Client: Which surface of the target does this antibody Fv cover?

Consultant: The target is a bacterial GIY-YIG domain-containing protein. The Fv covers a largely hydrophobic patch of its strands, the neighbouring N-terminal loop and a helical region near the C-terminus. All structures and outcomes here are computed predictions, not laboratory measurements.

Client: Here are the sequences, numbered sequentially along each chain rather than by an antibody scheme.

Target: MFRHFYVYIIGNRNLTLYIGVTSNLVKRLFEHKNELVEGFSSKYKLHNLFYFEVFESVDEAIKREKQLKNWHREWKLNLIKKINPEFKDLYSEII

Starting Fv: VH: QVQLVQSGAEVKKPGASVKVSCKAFGYTFSVSFVHWVRQAPGQGLEWVGWIFPATGQANYAQKFQGRVTMTRDTSISTAYMELSRLRSDDTAVYYCARRLIAKTALDIWGQGTMVTVSS VL: DIQMTQSPSSVSASVGDRVTIACRASESVYDFLNWYQQRPGKAPQLLIYAASSLQSGVPSRFSGSGSGTDFTLTINSLQPEDFATYYCQQSYRSPATFGGGTKLEIK

Predicted structure:
């Protein structure tokens, strides 16, 4: 469908969070779930999709990702709670 | 059961506005796109735009830019389309439809809302 | 805007027939092409997405093919419930334009 860019928040049961940006959300989440993305997310087994936003501009998506990475943990948790108060894995809802 | 249920038929005069609602059941409303598509009597399907309920971001076909506003209330899983400055050629059935992030297509459709614009 | 041209605009066929409906885009939409069925008085229903992928619950007598600009919906062994209007739609670029439709009637 339309060219989209996604800024997403993934985490684990302890609510350790990682922010990323991608043009293919489903593929990127598959990679995270199978620990094919080296670094922080595989180290802490961040497999659950908690939140995402949609953009038509890659520049705006990158700007948002950087913004969210600078937020306090509490602010990120509050953002997630607005649409996902139970911190469910949203992956099944996007596929 | 996954479904979209729309508000009832509307009759309007030229120059008025109409706001159609679309309530979602059986899935996580906030993380799927809601598209709006209209169909004039005896005519084909015409794409109006989409809204992403989690953020409220919307995208409209250029033809409707400036006259259409798409909004939502995630607390009641409901999307809205408001079309202003109505004219007779806006007479149509207006559909809402869901698009999953992973899909390229509209997999669940509402029943449609007839909007009639006449003097 | 990407123009979507369907042909034929209508077709008459008998139960058991093989029916082919064409859809042409004015520029490449790759495989971002969907097919919908609309029965009289009803909302459209998704049949095929991504040019050739069958939506869950759709009978296997429906198939889609093509890429780029030329696409085909095929119904093998037409059934009485298949009388409807069929629409293609490109989902590559905004606005997500539909073809003009093909009305399938019983002979």

Call binder residues heavy or light, leave target residues without a chain label, and call the running best the template. What does heavy A102I do in CDR-H3?

Consultant: It ranks worse, so the start remains the template. Heavy Ala102 makes a backbone hydrogen bond with target Ile94 and rests against Ile95. The isoleucine cannot be placed reliably, so contacts do not explain the loss.

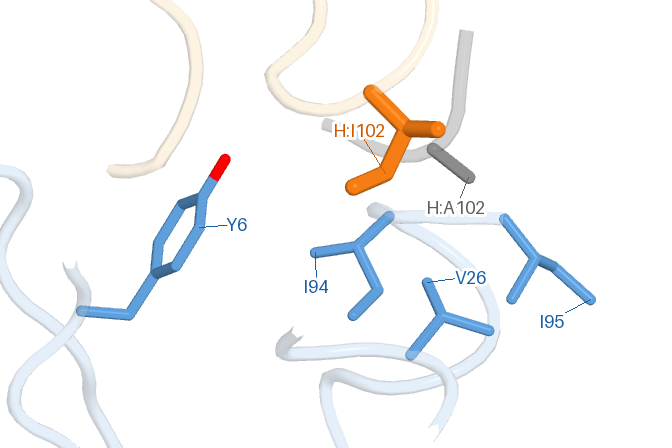
Heavy A102I, with the old side chain gray, the new one orange and target Tyr6, Val26, Ile94 and Ile95 blue. Throughout, dashed lines are the polar contacts of just the one model drawn; the discussion ignores those that don't recur across predictions.

Client: And heavy R99Y, in the same loop?

Consultant: It is predicted to bind far better and becomes the template. Arginine's hydrogen bond to His4 goes, and tyrosine only grazes Met1. However, heavy Leu100 now packs against Ile94 and Ile95, and heavy Val31 against Glu93. Replacing the charged side chain may let the loop settle onto the hydrophobic C-terminus.

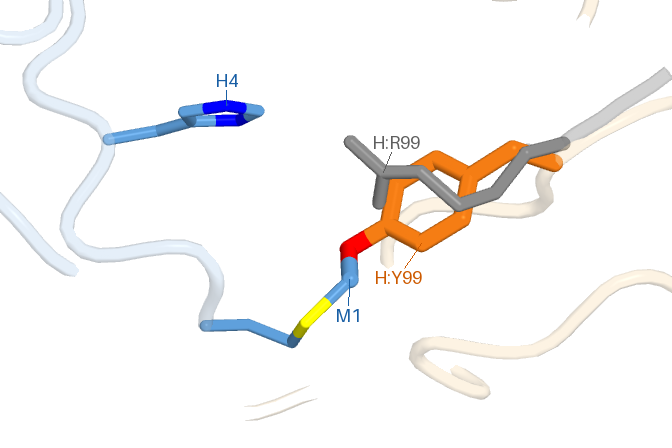
Heavy R99Y with target Met1 and His4.

Client: What about heavy N59L in CDR-H2?

Consultant: It ranks about the same and is not kept. Leucine cannot make asparagine's hydrogen bond to Glu56, and Phe2 loses contact with heavy His35, light Ser91 and light Ala96. These interactions appear dispensable here.

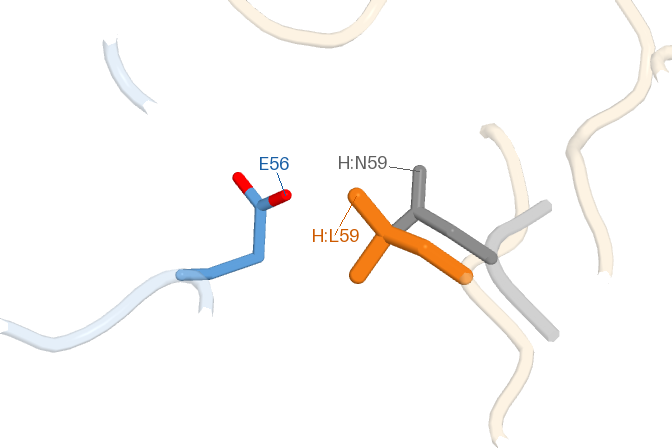
Heavy N59L with target Glu56.

Client: Heavy T28L, in CDR-H1?

Consultant: It outperforms the template in silico and replaces it. Threonine's side-chain hydrogen bond to Glu93 disappears, while the backbone bond and packing remain. Leucine may better suit the nonpolar stretch of that glutamate, although no new contact accounts for the gain.

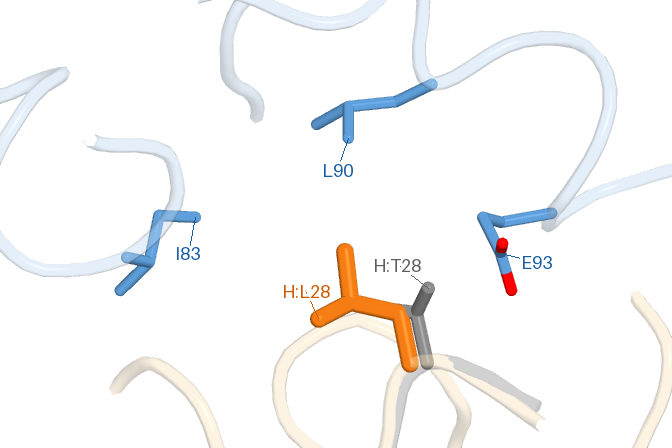
Heavy T28L with target Ile83, Leu90 and Glu93.

Client: How does heavy Y99L/light Y92R fare, changing both CDR3 loops?

Consultant: It is predicted to bind more weakly and is dropped. In this template heavy Tyr99 lies against Phe2, whereas leucine finds no lasting partner. Light Arg92 forms backbone hydrogen bonds with Phe2 and Arg3, which light Tyr92 only brushed. Losing either aromatic ring could be responsible.

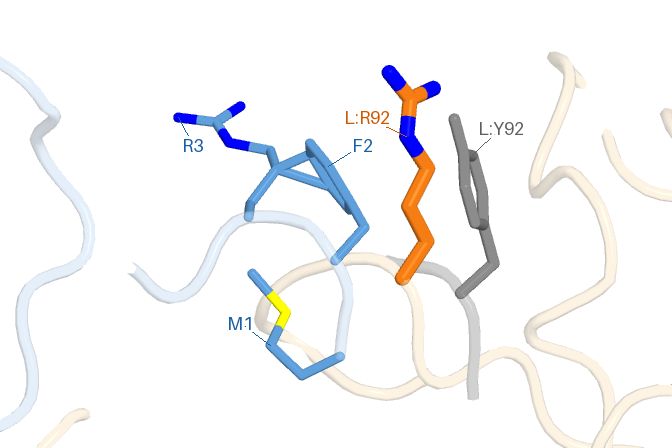
Light Y92R with target Met1, Phe2 and Arg3.

Client: And heavy T55Y/light S94V, in CDR-H2 and CDR-L3?

Consultant: The ranking hardly moves, so the template stays. Heavy Thr55 skims Glu53, while tyrosine packs along Tyr51, Phe52 and Glu53 and hydrogen-bonds to Tyr51 and the Phe52 backbone. Light position 94 touches Phe2 either way. Light Ser91 gains packing with Phe2, but heavy Ser30 loses Ile83, so gains and losses may cancel.

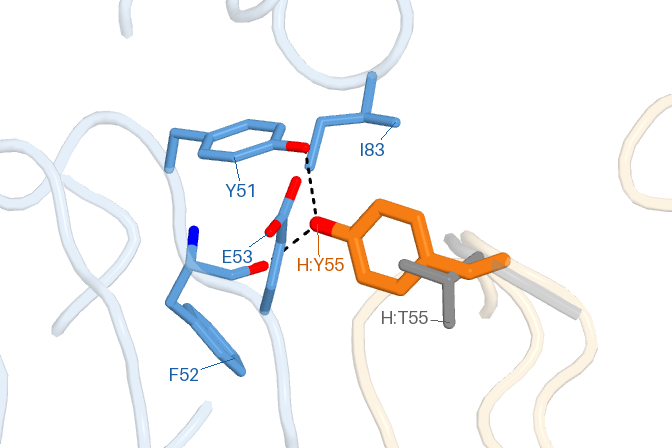
Heavy T55Y with target Tyr51, Phe52, Glu53 and Ile83.

Client: What of heavy A102N/light F32M, in CDR-H3 and CDR-L1?

Consultant: This variant ranks far worse and is set aside. Asparagine retains alanine's backbone bond to Ile94 and its packing with Val26 and Ile95, but puts a polar amide among hydrophobic groups. Methionine loses most of the contact light Phe32 had with Met1. Either mutation, or both, could be costly.

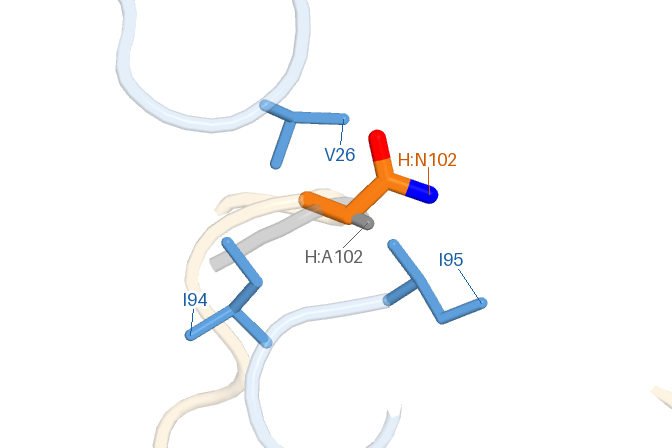
Heavy A102N with target Val26, Ile94 and Ile95.

Client: Heavy Q57Y/I101L, in CDR-H2 and CDR-H3?

Consultant: The pair is predicted to impair binding and is not carried forward. Tyrosine leans on Glu56, which glutamine scarcely reached. Heavy Ile101 sits among Tyr6, Phe52 and Ile94, and leucine trades Phe52 for Leu25. That may be a poorer fit, though this variant cannot separate the two mutations.

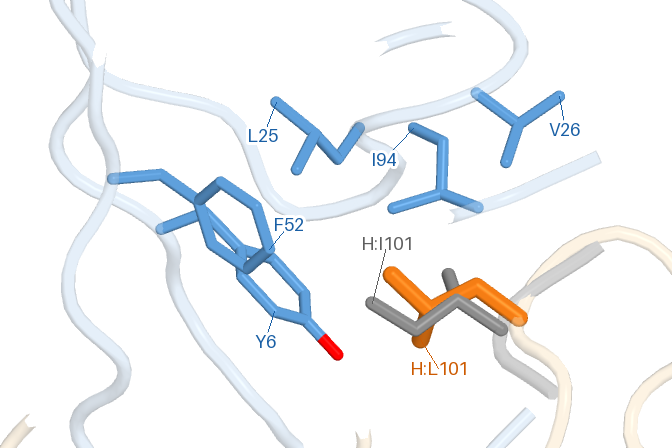
Heavy I101L with target Tyr6, Leu25, Phe52 and Ile94.

Client: What happens with heavy F33I/light A96Y, in CDR-H1 and CDR-L3?

Consultant: It is predicted to bind more tightly, and both mutations enter the template. Heavy Phe33 contacted His4, Tyr6 and Val54, while isoleucine keeps only Val54. Light Ala96 touched Phe2, while tyrosine packs against His4 and hydrogen-bonds to it. Heavy Trp50 also gains a hydrogen bond to Glu56, heavy Thr55 meets Glu53, and light Tyr92 meets Met1. Shrinking one side chain may make room for the other, but the credit belongs to the pair.

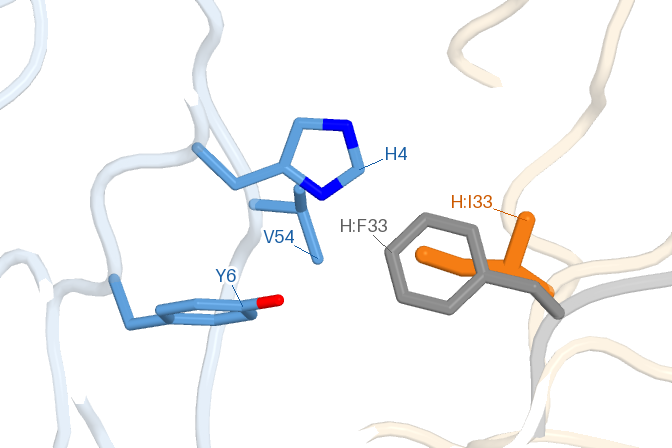
Heavy F33I with target His4, Tyr6 and Val54.

Client: Heavy T104I, in CDR-H3?

Consultant: It ranks level with the template and is not adopted. Neither side chain steadily engages the target. Packing of heavy Asn59 with Glu56 and of light Tyr92 with Arg3 lapses at no apparent cost.

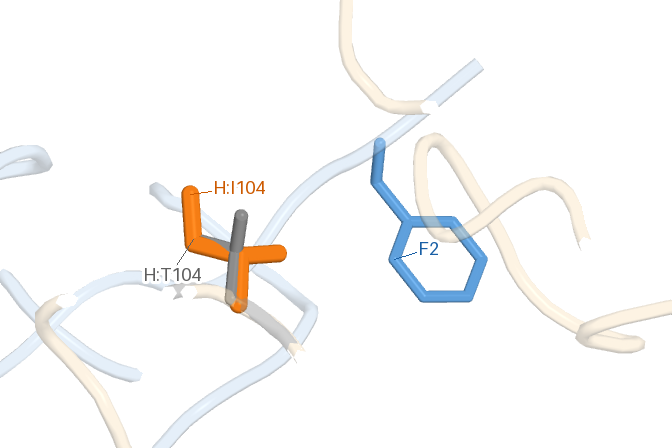
Heavy T104I with target Phe2.

Client: And light Y92H, in CDR-L3?

Consultant: Predicted binding is essentially unchanged, so tyrosine stays. It packs against Met1 and Arg3, whereas the smaller histidine just brushes Arg3, suggesting that this packing adds little.

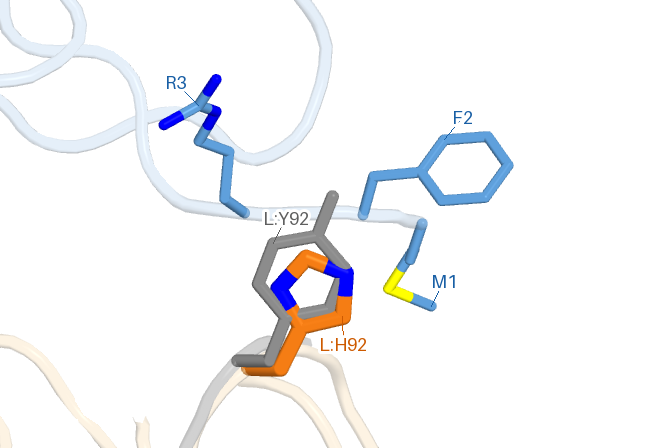
Light Y92H with target Met1, Phe2 and Arg3.

Client: How about heavy A102L?

Consultant: It performs comparably in silico, and alanine remains. Leucine preserves the Ile94 backbone bond and Ile95 packing, and adds Val26, so there seems to be room for a larger nonpolar group. Isoleucine's earlier loss might reflect its branching next to the backbone, though the template was different.

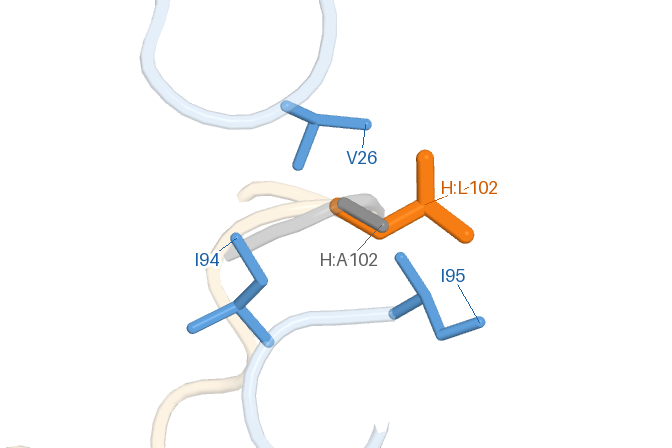
Heavy A102L with target Val26, Ile94 and Ile95.

Client: Heavy I33Q/I101F, in CDR-H1 and CDR-H3?

Consultant: It is predicted to bind far worse, and the template holds. Glutamine replaces hydrophobic packing against Val54 with glancing contacts to His4 and Val54. Phenylalanine keeps Tyr6 and Phe52 but exchanges Ile94 for Val54, and heavy Asn59 stops packing with Glu56. Added polarity at one site and bulk at the other are both plausible causes.

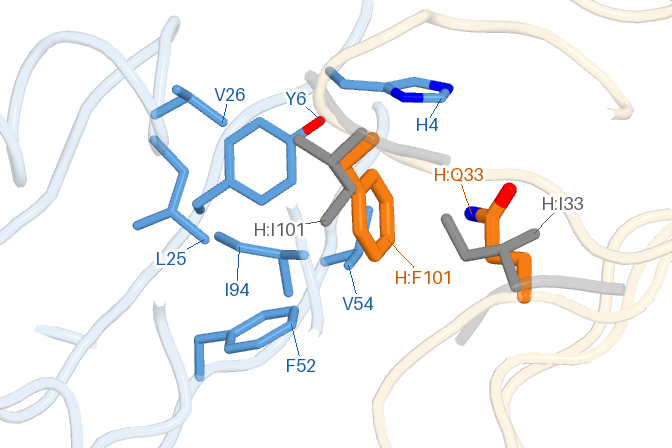
Heavy I33Q/I101F with target His4, Tyr6, Phe52, Val54 and Ile94.

Client: What does light S94G do?

Consultant: It leaves the ranking much as it was and is not retained. Serine only skims Glu56 in this template and glycine has no stable contact, so there was probably little to lose.

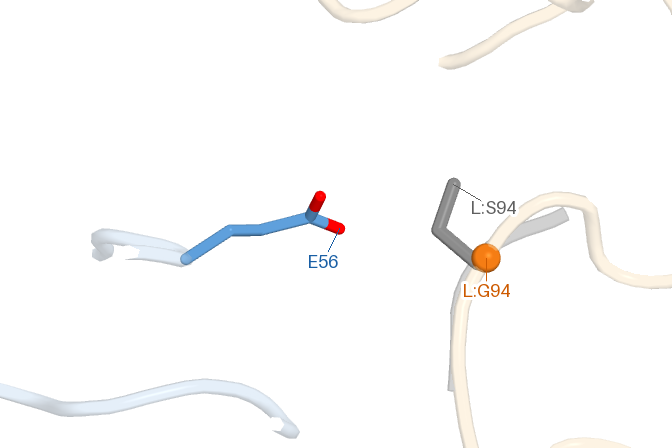
Light S94G with target Glu56.

Client: And heavy Q57G?

Consultant: It roughly ties with the template, which stays. Glutamine's faint contacts with Val54, Phe55 and Glu56 vanish, as does light Tyr92's packing with Met1. This side chain looks peripheral.

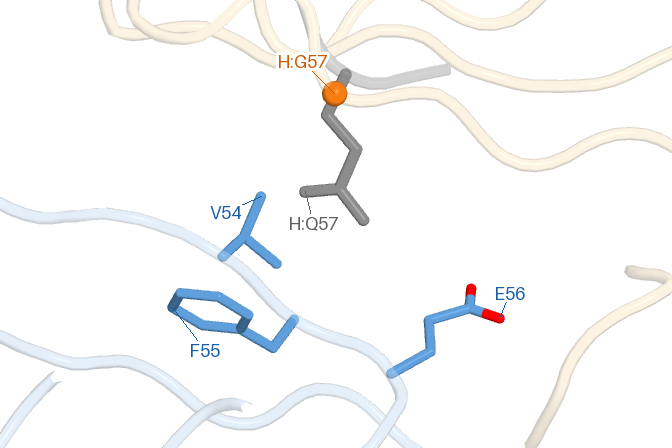
Heavy Q57G with target Val54, Phe55 and Glu56.

Client: Light Y96L?

Consultant: It is predicted to bind about as well, and tyrosine is kept. Leucine gives up both the hydrogen bond and the packing with His4, and light Tyr92 loses Arg3. The earlier paired gain therefore seems not to depend on that hydrogen bond.

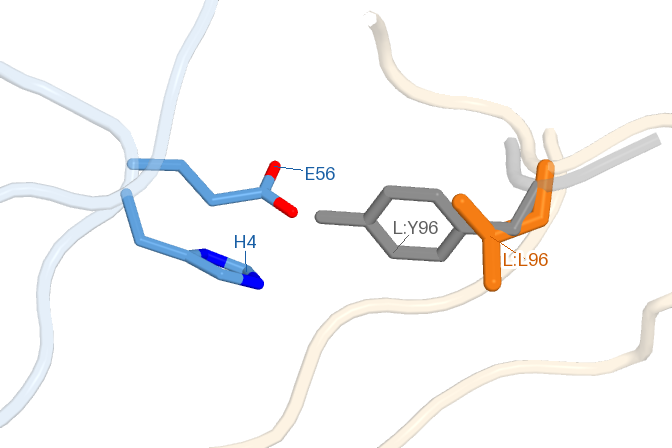
Light Y96L with target His4 and Glu56.

Client: What about heavy I101L by itself?

Consultant: It underperforms in silico, so isoleucine stays. Leucine again holds Tyr6 and Ile94 but swaps Phe52 for Leu25. Because the two side chains are isomers, shape probably matters here beyond hydrophobicity. This mutation could also account for the loss when paired with heavy Q57Y.

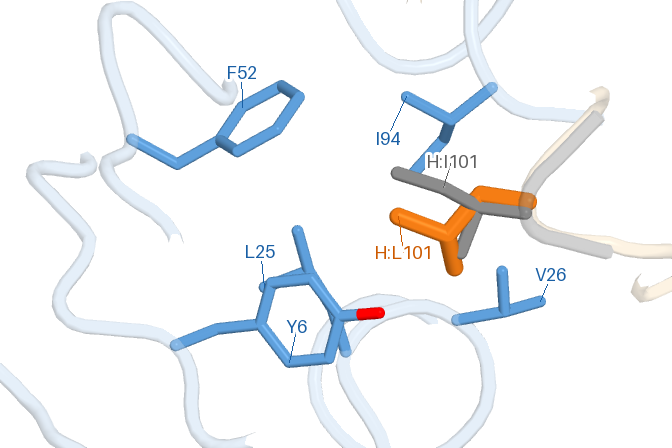
Heavy I101L with target Tyr6, Leu25, Phe52 and Ile94.

Client: Which design ranks best overall?

Consultant: The one carrying heavy T28L/F33I/R99Y and light A96Y. It is predicted to bind far better than the start, and its interface is modelled with confidence.

Its sequence: VH: QVQLVQSGAEVKKPGASVKVSCKAFGYLFSVSIVHWVRQAPGQGLEWVGWIFPATGQANYAQKFQGRVTMTRDTSISTAYMELSRLRSDDTAVYYCARYLIAKTALDIWGQGTMVTVSS VL: DIQMTQSPSSVSASVGDRVTIACRASESVYDFLNWYQQRPGKAPQLLIYAASSLQSGVPSRFSGSGSGTDFTLTINSLQPEDFATYYCQQSYRSPYTFGGGTKLEIK

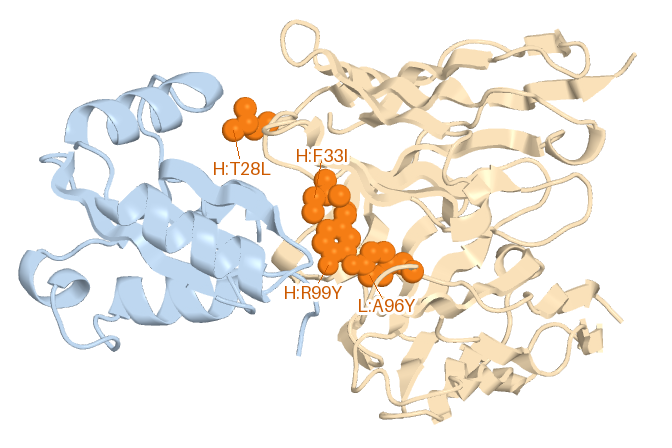
The whole final complex, with the target pale blue, the binder pale orange and side chains that differ from the start as orange spheres.

Client: So what does this target want from a binder?

Consultant: The predictions favor a hydrophobic CDR-H3 spanning the target's strands and C-terminus. That means isoleucine at heavy 101 against Tyr6, Phe52 and Ile94, heavy Leu100 against Ile94 and Ile95, and alanine or leucine at heavy 102 with its backbone bonded to Ile94. They strongly prefer tyrosine to arginine at heavy 99. They also favor leucine at heavy 28 beside Glu93, and heavy Ile33 on Val54 together with tyrosine or leucine at light 96.

They disfavor leucine at heavy 101 and, with less structural certainty, isoleucine at heavy 102. Heavy I33Q/I101F, heavy A102N/light F32M and heavy Y99L/light Y92R are disfavored as pairs. Changes at heavy 55, 57, 59 and 104 or light 94 show little promise, and extra hydrogen bonds alone do not reliably improve predicted binding.